Side-chain replacements in a minibinder against a Microvirga RimI-like enzyme

A loop tryptophan marked one edge of the binding site on the target, a ribosomal protein S18 acetylase RimI-like enzyme from Microvirga. The site continued across helices and strands bearing both nonpolar and basic side chains.

Target sequence: MTLDLRPASSGDYTFALKLYLETIKPLAKVWDDWNDEEQAARFRSLWRPQDTWIVTLSERNIGWLEFRRTADEIFLKQLYIDPAHQRYGIGSRVLERIFKEHAGMAKSIALFVLRNNSALSFYKRHGFNIVREISSTFVMRRALERVI

Starting minibinder of 69 residues: DSEEELKEFIEELKEKIKKNAGKPKVRKVAEKILKEAEEILSDGEAELFSQQIQFQLYALIAKAFKKEK

Computed backbone of the complex, before any changes:
Amino acid sequence: MTLDLRPASSGDYTFALKLYLETIKPLAKVWDDWNDEEQAARFRSLWRPQDTWIVTLSERNIGWLEFRRTADEIFLKQLYIDPAHQRYGIGSRVLERIFKEHAGMAKSIALFVLRNNSALSFYKRHGFNIVREISSTFVMRRALERVI
Amino acid sequence: DSEEELKEFIEELKEKIKKNAGKPKVRKVAEKILKEAEEILSDGEAELFSQQIQFQLYALIAKAFKKEK
């Protein structure tokens, strides 16, 4: 099955919103004020297809990610993968595609990860190192240029 | 703009802390998360902030609600 990262367009909005809401809704009911319409409106105001890539597997949408480049660094802000595909190494393949496509165009990639999140070991396996700790949050960074 | 998103989260969190003043365990965790968000902003790390991180931080506070009943 062929994995690809393609630029998002306005036509991807419904897919991106659905996956976002499915992911955040279980996390958000802390304050007893969850509102589907309010959260959809927030997503709409923050939707930036120019900073978004769609993860496809054999041309089927299975996830999306948001990253930005500022100077020589990429900030990986969000990554969402459909739960049905999370056990097939999709995250690793996505990261390796990003590393390969941006080597020589940016010097590093950085992200946040929460201290107790299982993704910490995942990012470490892909060459990220903790460069800062802010209470519950780590800043992790990886060089994109190959060192021989 | 990620800085604007983070500022909105900070203000929202302040309002929710006020609304839940009678829940000391929730308040303690939420105030720690507020201080962390303010530190992210003042240290110039806002470009890494996202809705995904925001809701993961909210999930930490959710655990405190379960302890308050």
């Amino acid at each position: 099955m062929t994995l690809d990262l393609r630029p998002a367009s306005s036509g991807d909005y419904t897919f991106a919103l659905k996956l976002y809401l499915e992911t955040i809704k279980p996390l958000a009911k802390v304050w007893d004020d969850w509102n589907d319409e309010e959260q959809a409106a927030r997503f709409r105001s923050l939707w930036r297809p120019q900073d978004t890539w769609i993860v496809t597997l054999s041309e089927r949408n299975i996830g999306w990610l948001e990253f930005r480049r500022t100077a020589d660094e990429i900030f990986l802000k969000q990554l969402y993968i459909d739960p049905a595909h999370q056990r097939y190494g999709i995250g690793s393949r996505v990261l390796e595609r990003i590393f390969k496509e941006h080597a020589g165009m940016a010097k590093s990639i950085a992200l946040f990860v929460l201290r107790n999140n299982s993704a910490l070991s995942f990012y470490k396996r892909h060459g990220f190192n903790i460069v800062r700790e802010i209470s519950s949050t780590f800043v992790m960074r990886r060089a994109l240029e190959r060192v021989i | 703009d990620s800085e604007e998103e983070l500022k909105e989260f900070i203000e929202e969190l302040k309002e929710k802390i006020k609304k839940n003043a009678g829940k000391p365990k929730v308040r303690k965790v939420a105030e720690k998360i507020l201080k962390e968000a303010e530190e992210i902003l003042s240290d110039g790390e806002a470009e890494l902030f996202s809705q995904q991180i925001q809701f993961q931080l909210y999930a930490l506070i959710a655990k405190a609600f379960k302890k308050e009943k």

All structures and effects on binding were computed, and none was tested experimentally. Each candidate was made from the running best, initially the starting design, and every replacement was in the binder.

1. Aspartate 43 to tryptophan was combined with serine 50 to histidine. Asp43 had formed a salt bridge with target Arg132, while loop residue Ser50 lay against target Lys77 and Gln78, hydrogen bonding to the Lys77 backbone. Predicted binding worsened greatly. The binder could not be placed reliably, so although both new side chains were bulkier, neither could be singled out.

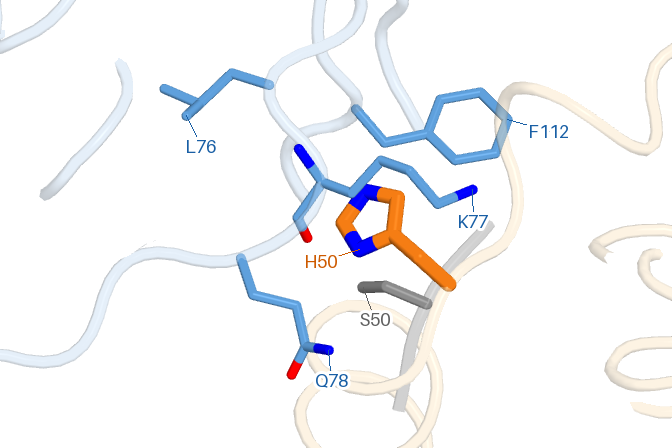
Serine 50 to histidine near target Lys77, Gln78 and Phe112, with the old side chain gray, the new one orange and target residues blue. Each close-up shows one of several predicted models, with close polar atoms joined by dashes; a bond that most other predictions lack is treated as absent in the text.

2. Glutamate 36 to lysine changed a second-helix residue that lay along target Ile134, Ser135 and Ser136 and hydrogen bonded to Ser136 and Thr137, including their backbones. With this replacement, modelled binding fell sharply. No dependable bound arrangement emerged. Lysine cannot accept hydrogen bonds as a carboxylate does, which probably cost the binder an anchor.

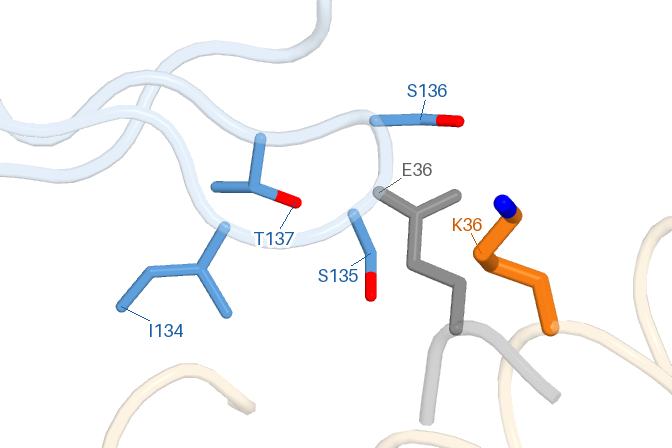
Glutamate 36 to lysine beside target Ile134, Ser135, Ser136 and Thr137.

3. Leucine 60 to tyrosine altered a third-helix contact with target Leu114. Incorporating it reduced predicted affinity. Tyr60 only grazed target Leu114 and Ser136, and binder Glu36 lost a hydrogen bond to target Thr137, suggesting that the ring fitted poorly here.

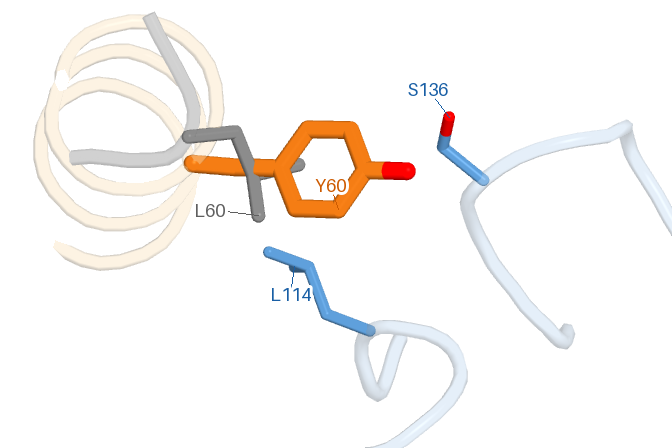
Leucine 60 to tyrosine beside target Leu114 and Ser136.

4. Glutamine 52 to leucine replaced a third-helix residue that rested on target Gln78 and Tyr80 and hydrogen bonded to Gln78 and the Leu79 backbone. Affinity was estimated to be far below that of the running best. Leu52 made only marginal contact, and binder Leu48 and Ser50 also lost packing. A branched, nonpolar side chain was apparently a poor substitute for the amide against this strand.

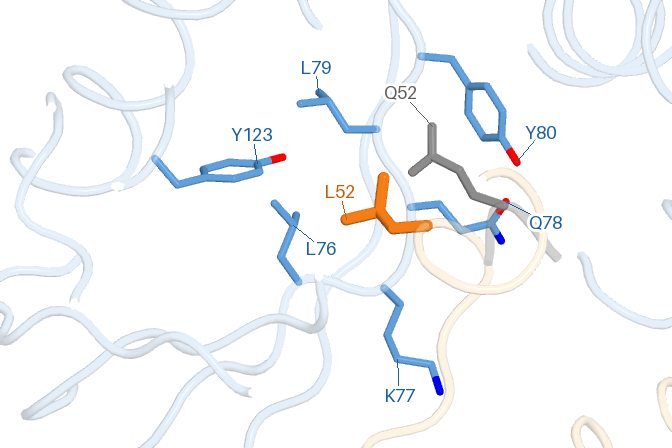
Glutamine 52 to leucine near target Lys77, Gln78, Leu79 and Tyr80.

5. Glutamine 52 to glycine, at the same strand contact, was paired with phenylalanine 65 to tyrosine, where the third helix met target Trp31. The predicted consequence was much weaker binding. No reliable complex was obtained. Loss of the glutamine's hydrogen bonding was a plausible contributor, but this candidate did not separate the replacements.

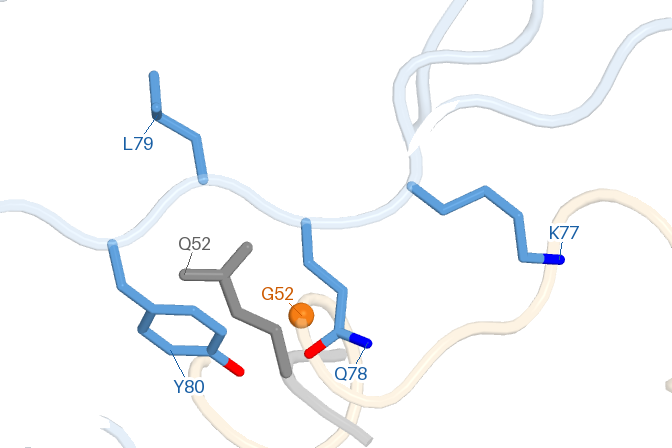
Glutamine 52 to glycine beside target Lys77, Gln78, Leu79 and Tyr80.

6. Serine 2 to glutamate changed a first-helix residue hydrogen bonded to target Lys77. Computed binding dropped steeply. Glu2 formed salt bridges with target Arg68 and Lys77, but binder Leu48 lost target Ala110 and Leu111, and binder Leu60 lost target Leu114. The new charge pairs may have drawn the binder away from more valuable nonpolar contacts.

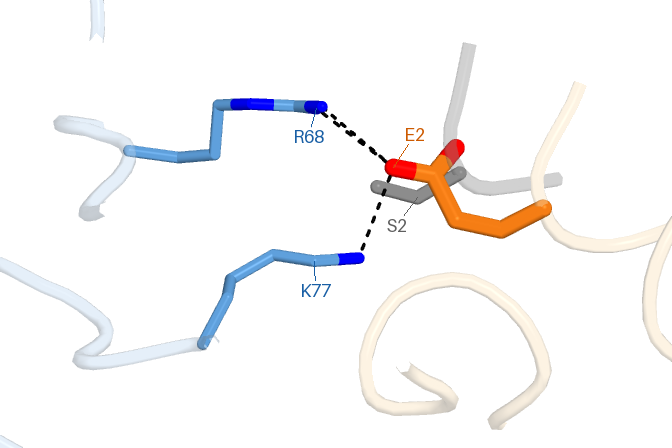
Serine 2 to glutamate with target Arg68 and Lys77.

7. Glutamate 45 to tyrosine replaced a loop residue that touched target Phe112 and formed a salt bridge with Arg132. Incorporating it raised predicted affinity, and this candidate became the running best. Tyr45 lay against target Phe112, Arg132, Ile134 and Val139. Covering this largely nonpolar patch probably outweighed the lost salt bridge, particularly as binder Asp43 still paired with the arginine.

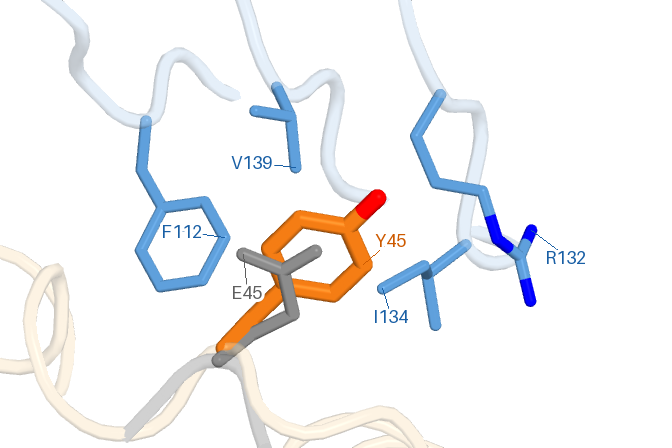
Glutamate 45 to tyrosine among target Phe112, Arg132, Ile134 and Val139.

8. Alanine 62 to serine added a hydroxyl where the third helix touched target Val30. Estimated affinity was close to that of the running best, which was retained. Ser62 kept the same contact, suggesting that either small side chain fitted.

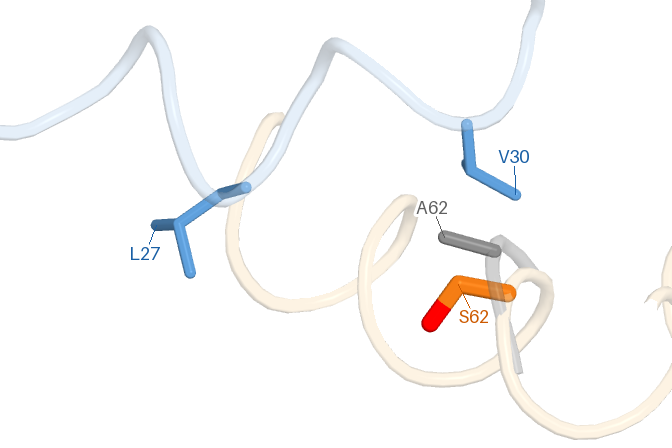
Alanine 62 to serine near target Leu27 and Val30.

9. Leucine 57 to methionine changed a third-helix residue that only brushed target Leu114 and Thr137. Modelled binding worsened greatly. Met57 was equally peripheral, so its own contacts did not explain the result. Binder Phe65 gained target Val30, while binder Glu36 and Ala59 lost target Ile134 and Leu27, respectively, possibly reflecting a shift of the binder's helices.

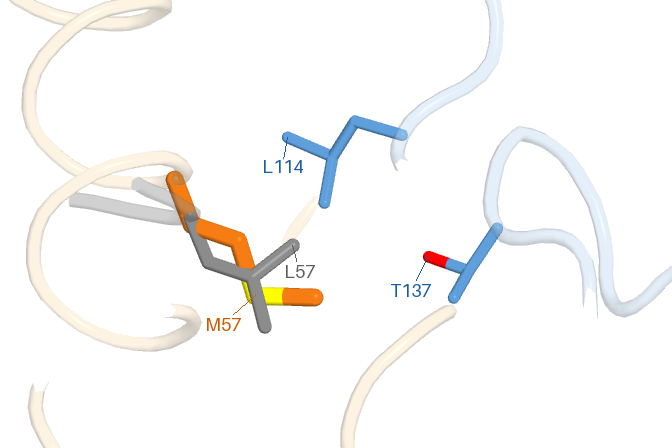
Leucine 57 to methionine near target Leu114 and Thr137.

10. Phenylalanine 65 to tyrosine was made alone, at the contact with target Trp31. Predicted binding went down. Tyr65 met target Val30 instead, and binder Phe55 lost target Ala28, although binder Gln51 gained packing against target Gln78. Accommodating the hydroxyl may have displaced this end of the helix.

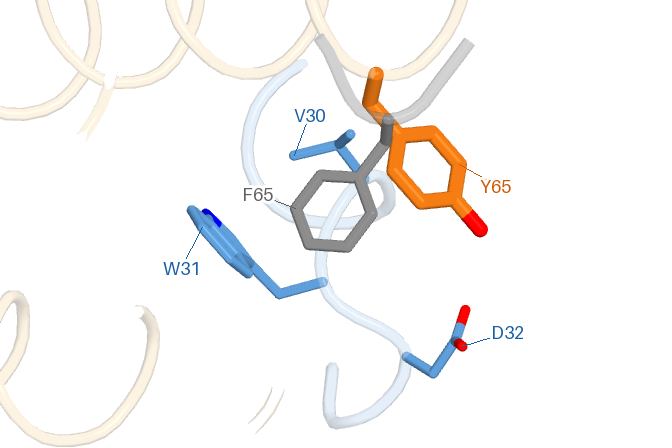
Phenylalanine 65 to tyrosine beside target Val30, Trp31 and Asp32.

11. Isoleucine 40 to alanine accompanied phenylalanine 65 to methionine. Ile40 had spanned target Phe112 and Ile134 from the second helix, and Phe65 had touched target Trp31. Incorporating both greatly reduced computed affinity. Ala40 reached only Phe112, and Met65 found no stable partner. The binder's loop gained some contacts but lost others, including the Phe49 backbone bond to target Lys77. Reduced packing at either replaced position could have contributed.

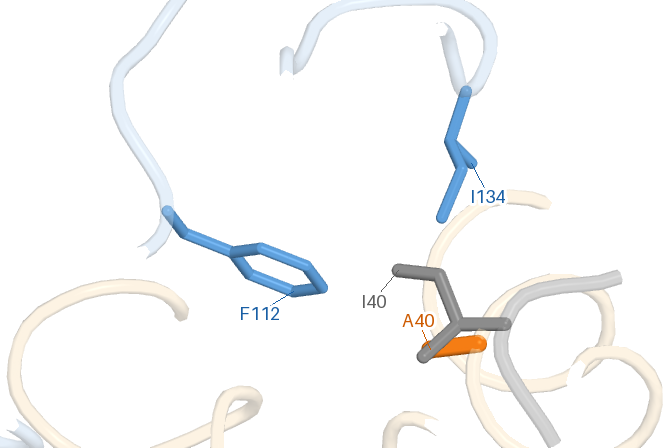
Isoleucine 40 to alanine with target Phe112 and Ile134.

12. Leucine 48 to glutamine changed a loop residue nestled among target Phe75, Ala110, Leu111, Phe112 and Val139. Affinity was estimated to be lower than that of the running best. Gln48 retained only the phenylalanines, and binder Ile40 and Glu47 also lost packing. A polar amide was probably ill suited to this hydrophobic pocket.

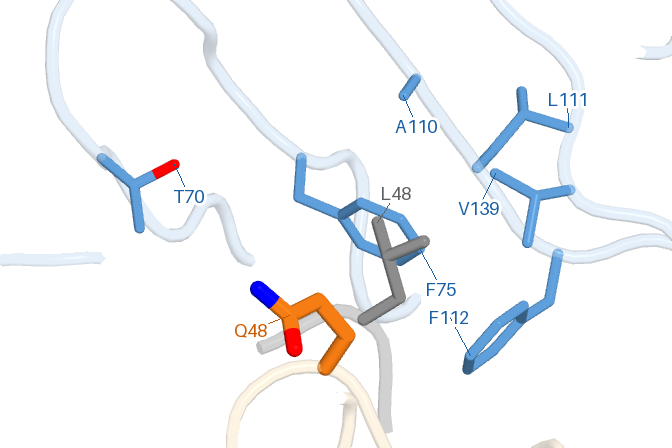
Leucine 48 to glutamine among target Phe75, Ala110, Leu111, Phe112 and Val139.

13. Glutamine 51 to valine and isoleucine 53 to tyrosine altered the start of the third helix. Gln51 had touched target Tyr20 and Leu46 and hydrogen bonded to Gln78, while Ile53 had touched target Phe112. Predicted binding improved, and both joined Tyr45 in the running best. Val51 kept the packing without the hydrogen bond. Tyr53 kept Phe112 and added packing and a hydrogen bond with target Thr137, although binder Leu48 lost target Val139. The tyrosine's reach or the valine's nonpolar character could have helped, but neither was tested alone.

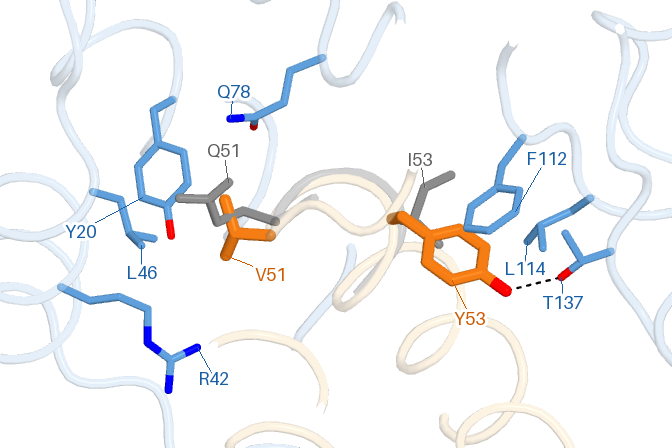
Glutamine 51 to valine and isoleucine 53 to tyrosine with target Tyr20, Leu46, Gln78, Phe112 and Thr137.

14. Glutamine 56 to leucine and leucine 60 to methionine changed third-helix residues that both rested on target Leu114. With this pair, modelled binding declined. Met60 stayed on Leu114, whereas Leu56 moved to target Leu27. Among other gains and losses, binder Ile61 left target Trp31 and binder Phe65 left target Val30. The helix may have settled less favorably, through either replacement or both.

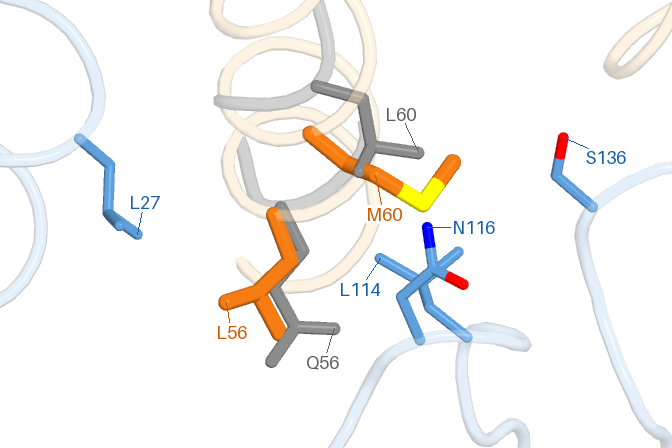
Glutamine 56 to leucine and leucine 60 to methionine near target Leu27, Leu114, Asn116 and Ser136.

15. Phenylalanine 55 to leucine replaced a third-helix ring that contacted target Ile24, Leu27, Ala28 and Trp34. Incorporating it lowered predicted affinity. Leu55 reached only Ile24 and Leu27, suggesting that the smaller side chain left this hydrophobic surface partly uncovered.

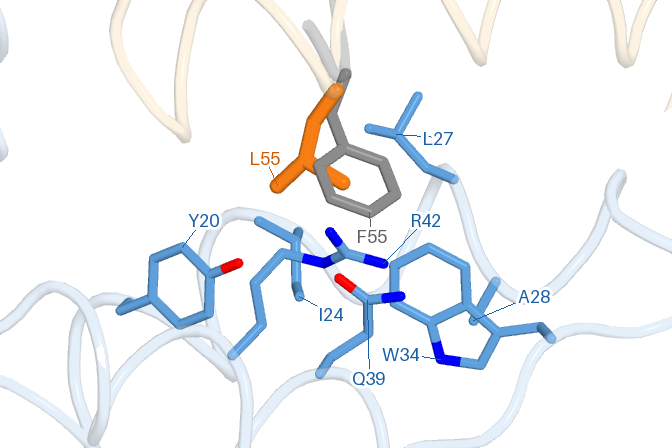
Phenylalanine 55 to leucine among target Ile24, Leu27, Ala28 and Trp34.

16. Glutamine 52 to glycine, now alone, removed the side chain that lay on target Gln78 and Tyr80 and bonded to the Leu79 backbone. Estimated affinity was below that of the running best. Gly52 made only a backbone hydrogen bond to Gln78. Binder Tyr53 gained target Leu114, but binder Glu47 and Phe49 lost their backbone bonds to target Lys77, suggesting that the glutamine also helped seat the preceding loop.

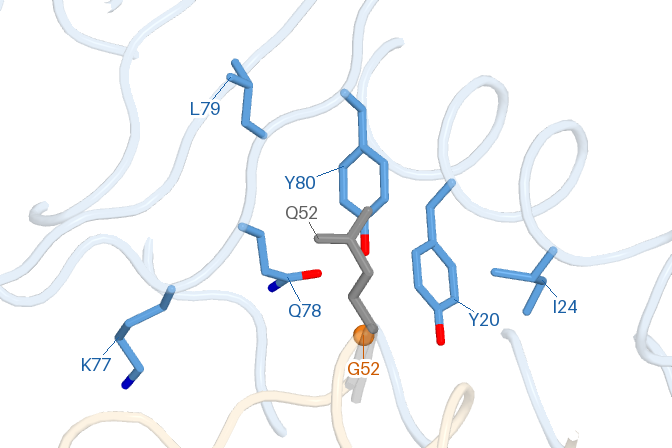
Glutamine 52 to glycine near target Lys77, Gln78, Leu79 and Tyr80.

17. Aspartate 43 to glutamate was combined with alanine 62 to serine. Asp43 had paired with target Arg132, and Ala62 by now only skimmed target Lys29 and Trp31. Predicted binding held, and neither replacement was carried forward. Glu43 preserved the salt bridge and Ser62 touched target Val30, consistent with conservative changes in size and chemistry.

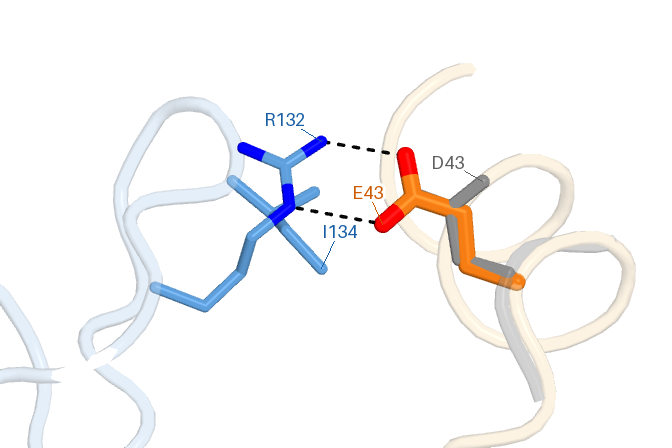
Aspartate 43 to glutamate beside target Arg132 and Ile134.

18. Aspartate 43 to glutamate alone lengthened the acid facing target Arg132. Computed binding stayed about level, and the running best was unchanged. The salt bridge persisted, probably because the flexible arginine could accommodate either length.

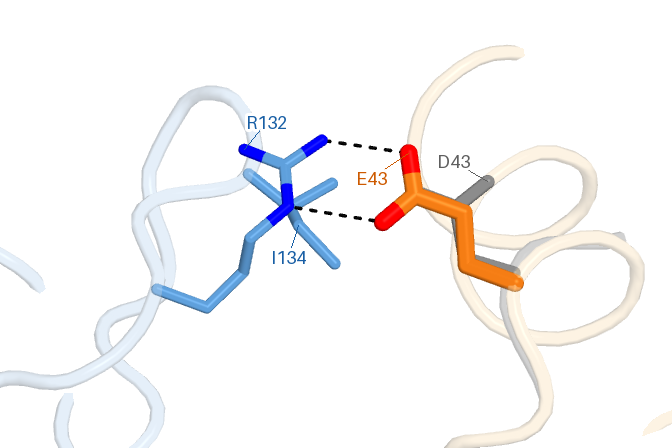
Aspartate 43 to glutamate with target Arg132 and Ile134.

19. Glutamate 5 to aspartate was paired with glutamine 52 to glycine. First-helix Glu5 had touched target Leu46, and Gln52 had engaged target Gln78, Leu79 and Tyr80. Incorporating both left predicted affinity about the same, and neither was kept. Asp5 retained Leu46 and added a salt bridge with target Arg48, while Gly52 bonded through its backbone to Gln78. Binder Val51 gained contacts, and binder Lys16 and Ile61 lost target Trp31. Comparison with candidate 16 suggested that Asp5 offset the glycine's cost, perhaps through the new salt bridge.

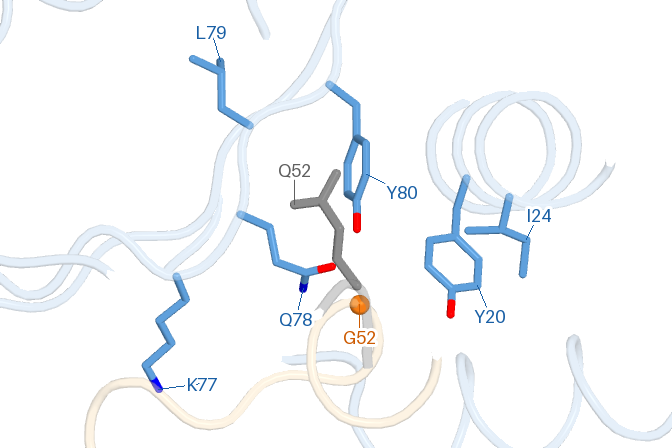
Glutamine 52 to glycine with target Tyr20, Gln78, Leu79 and Tyr80.

Candidate 13 was the best overall, carrying glutamate 45 to tyrosine, glutamine 51 to valine and isoleucine 53 to tyrosine. Its predicted binding was far better than that of the starting design, and its interface was modelled with confidence.

Final sequence: DSEEELKEFIEELKEKIKKNAGKPKVRKVAEKILKEAEEILSDGYAELFSVQYQFQLYALIAKAFKKEK

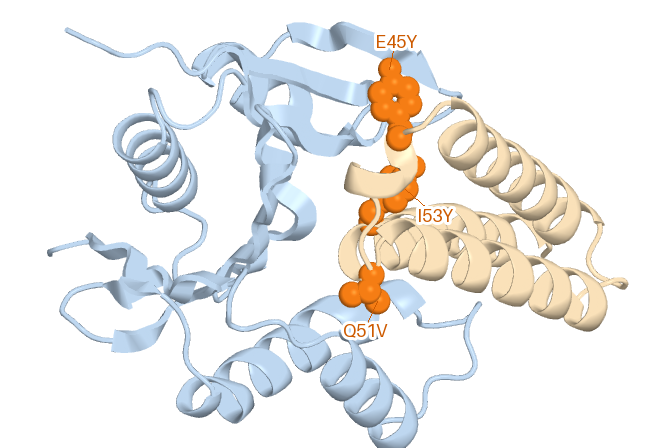
The final complex, with the target pale blue, the binder pale orange and side chains differing from the start shown as orange spheres.

The predictions favored a binder that covered the nonpolar strand surface around target Phe112, using tyrosine at 45 and leucine at 48 alongside Ile40. Valine at 51 and tyrosine at 53 were favored as a pair. Along the binder's third helix, phenylalanine was preferred at 55 and 65, facing the target stretch from Ile24 to Trp34, and leucine was preferred at 57 and 60, near target Leu114.

The favored polar anchors were binder Glu36, against target Ser136 and Thr137, and binder Gln52, against the target Leu79 backbone. Binder Ser50 also bonded to that strand, though it was never varied alone. Either acid served at binder position 43, and either alanine or serine at 62. The predictions argued against lysine at 36, a polar amide at 48, leucine or uncompensated glycine at 52, a smaller side chain at 55, methionine at 57, and tyrosine at 60 or 65. They also disfavored glutamate at 2, where new salt bridges came with a loss of hydrophobic packing.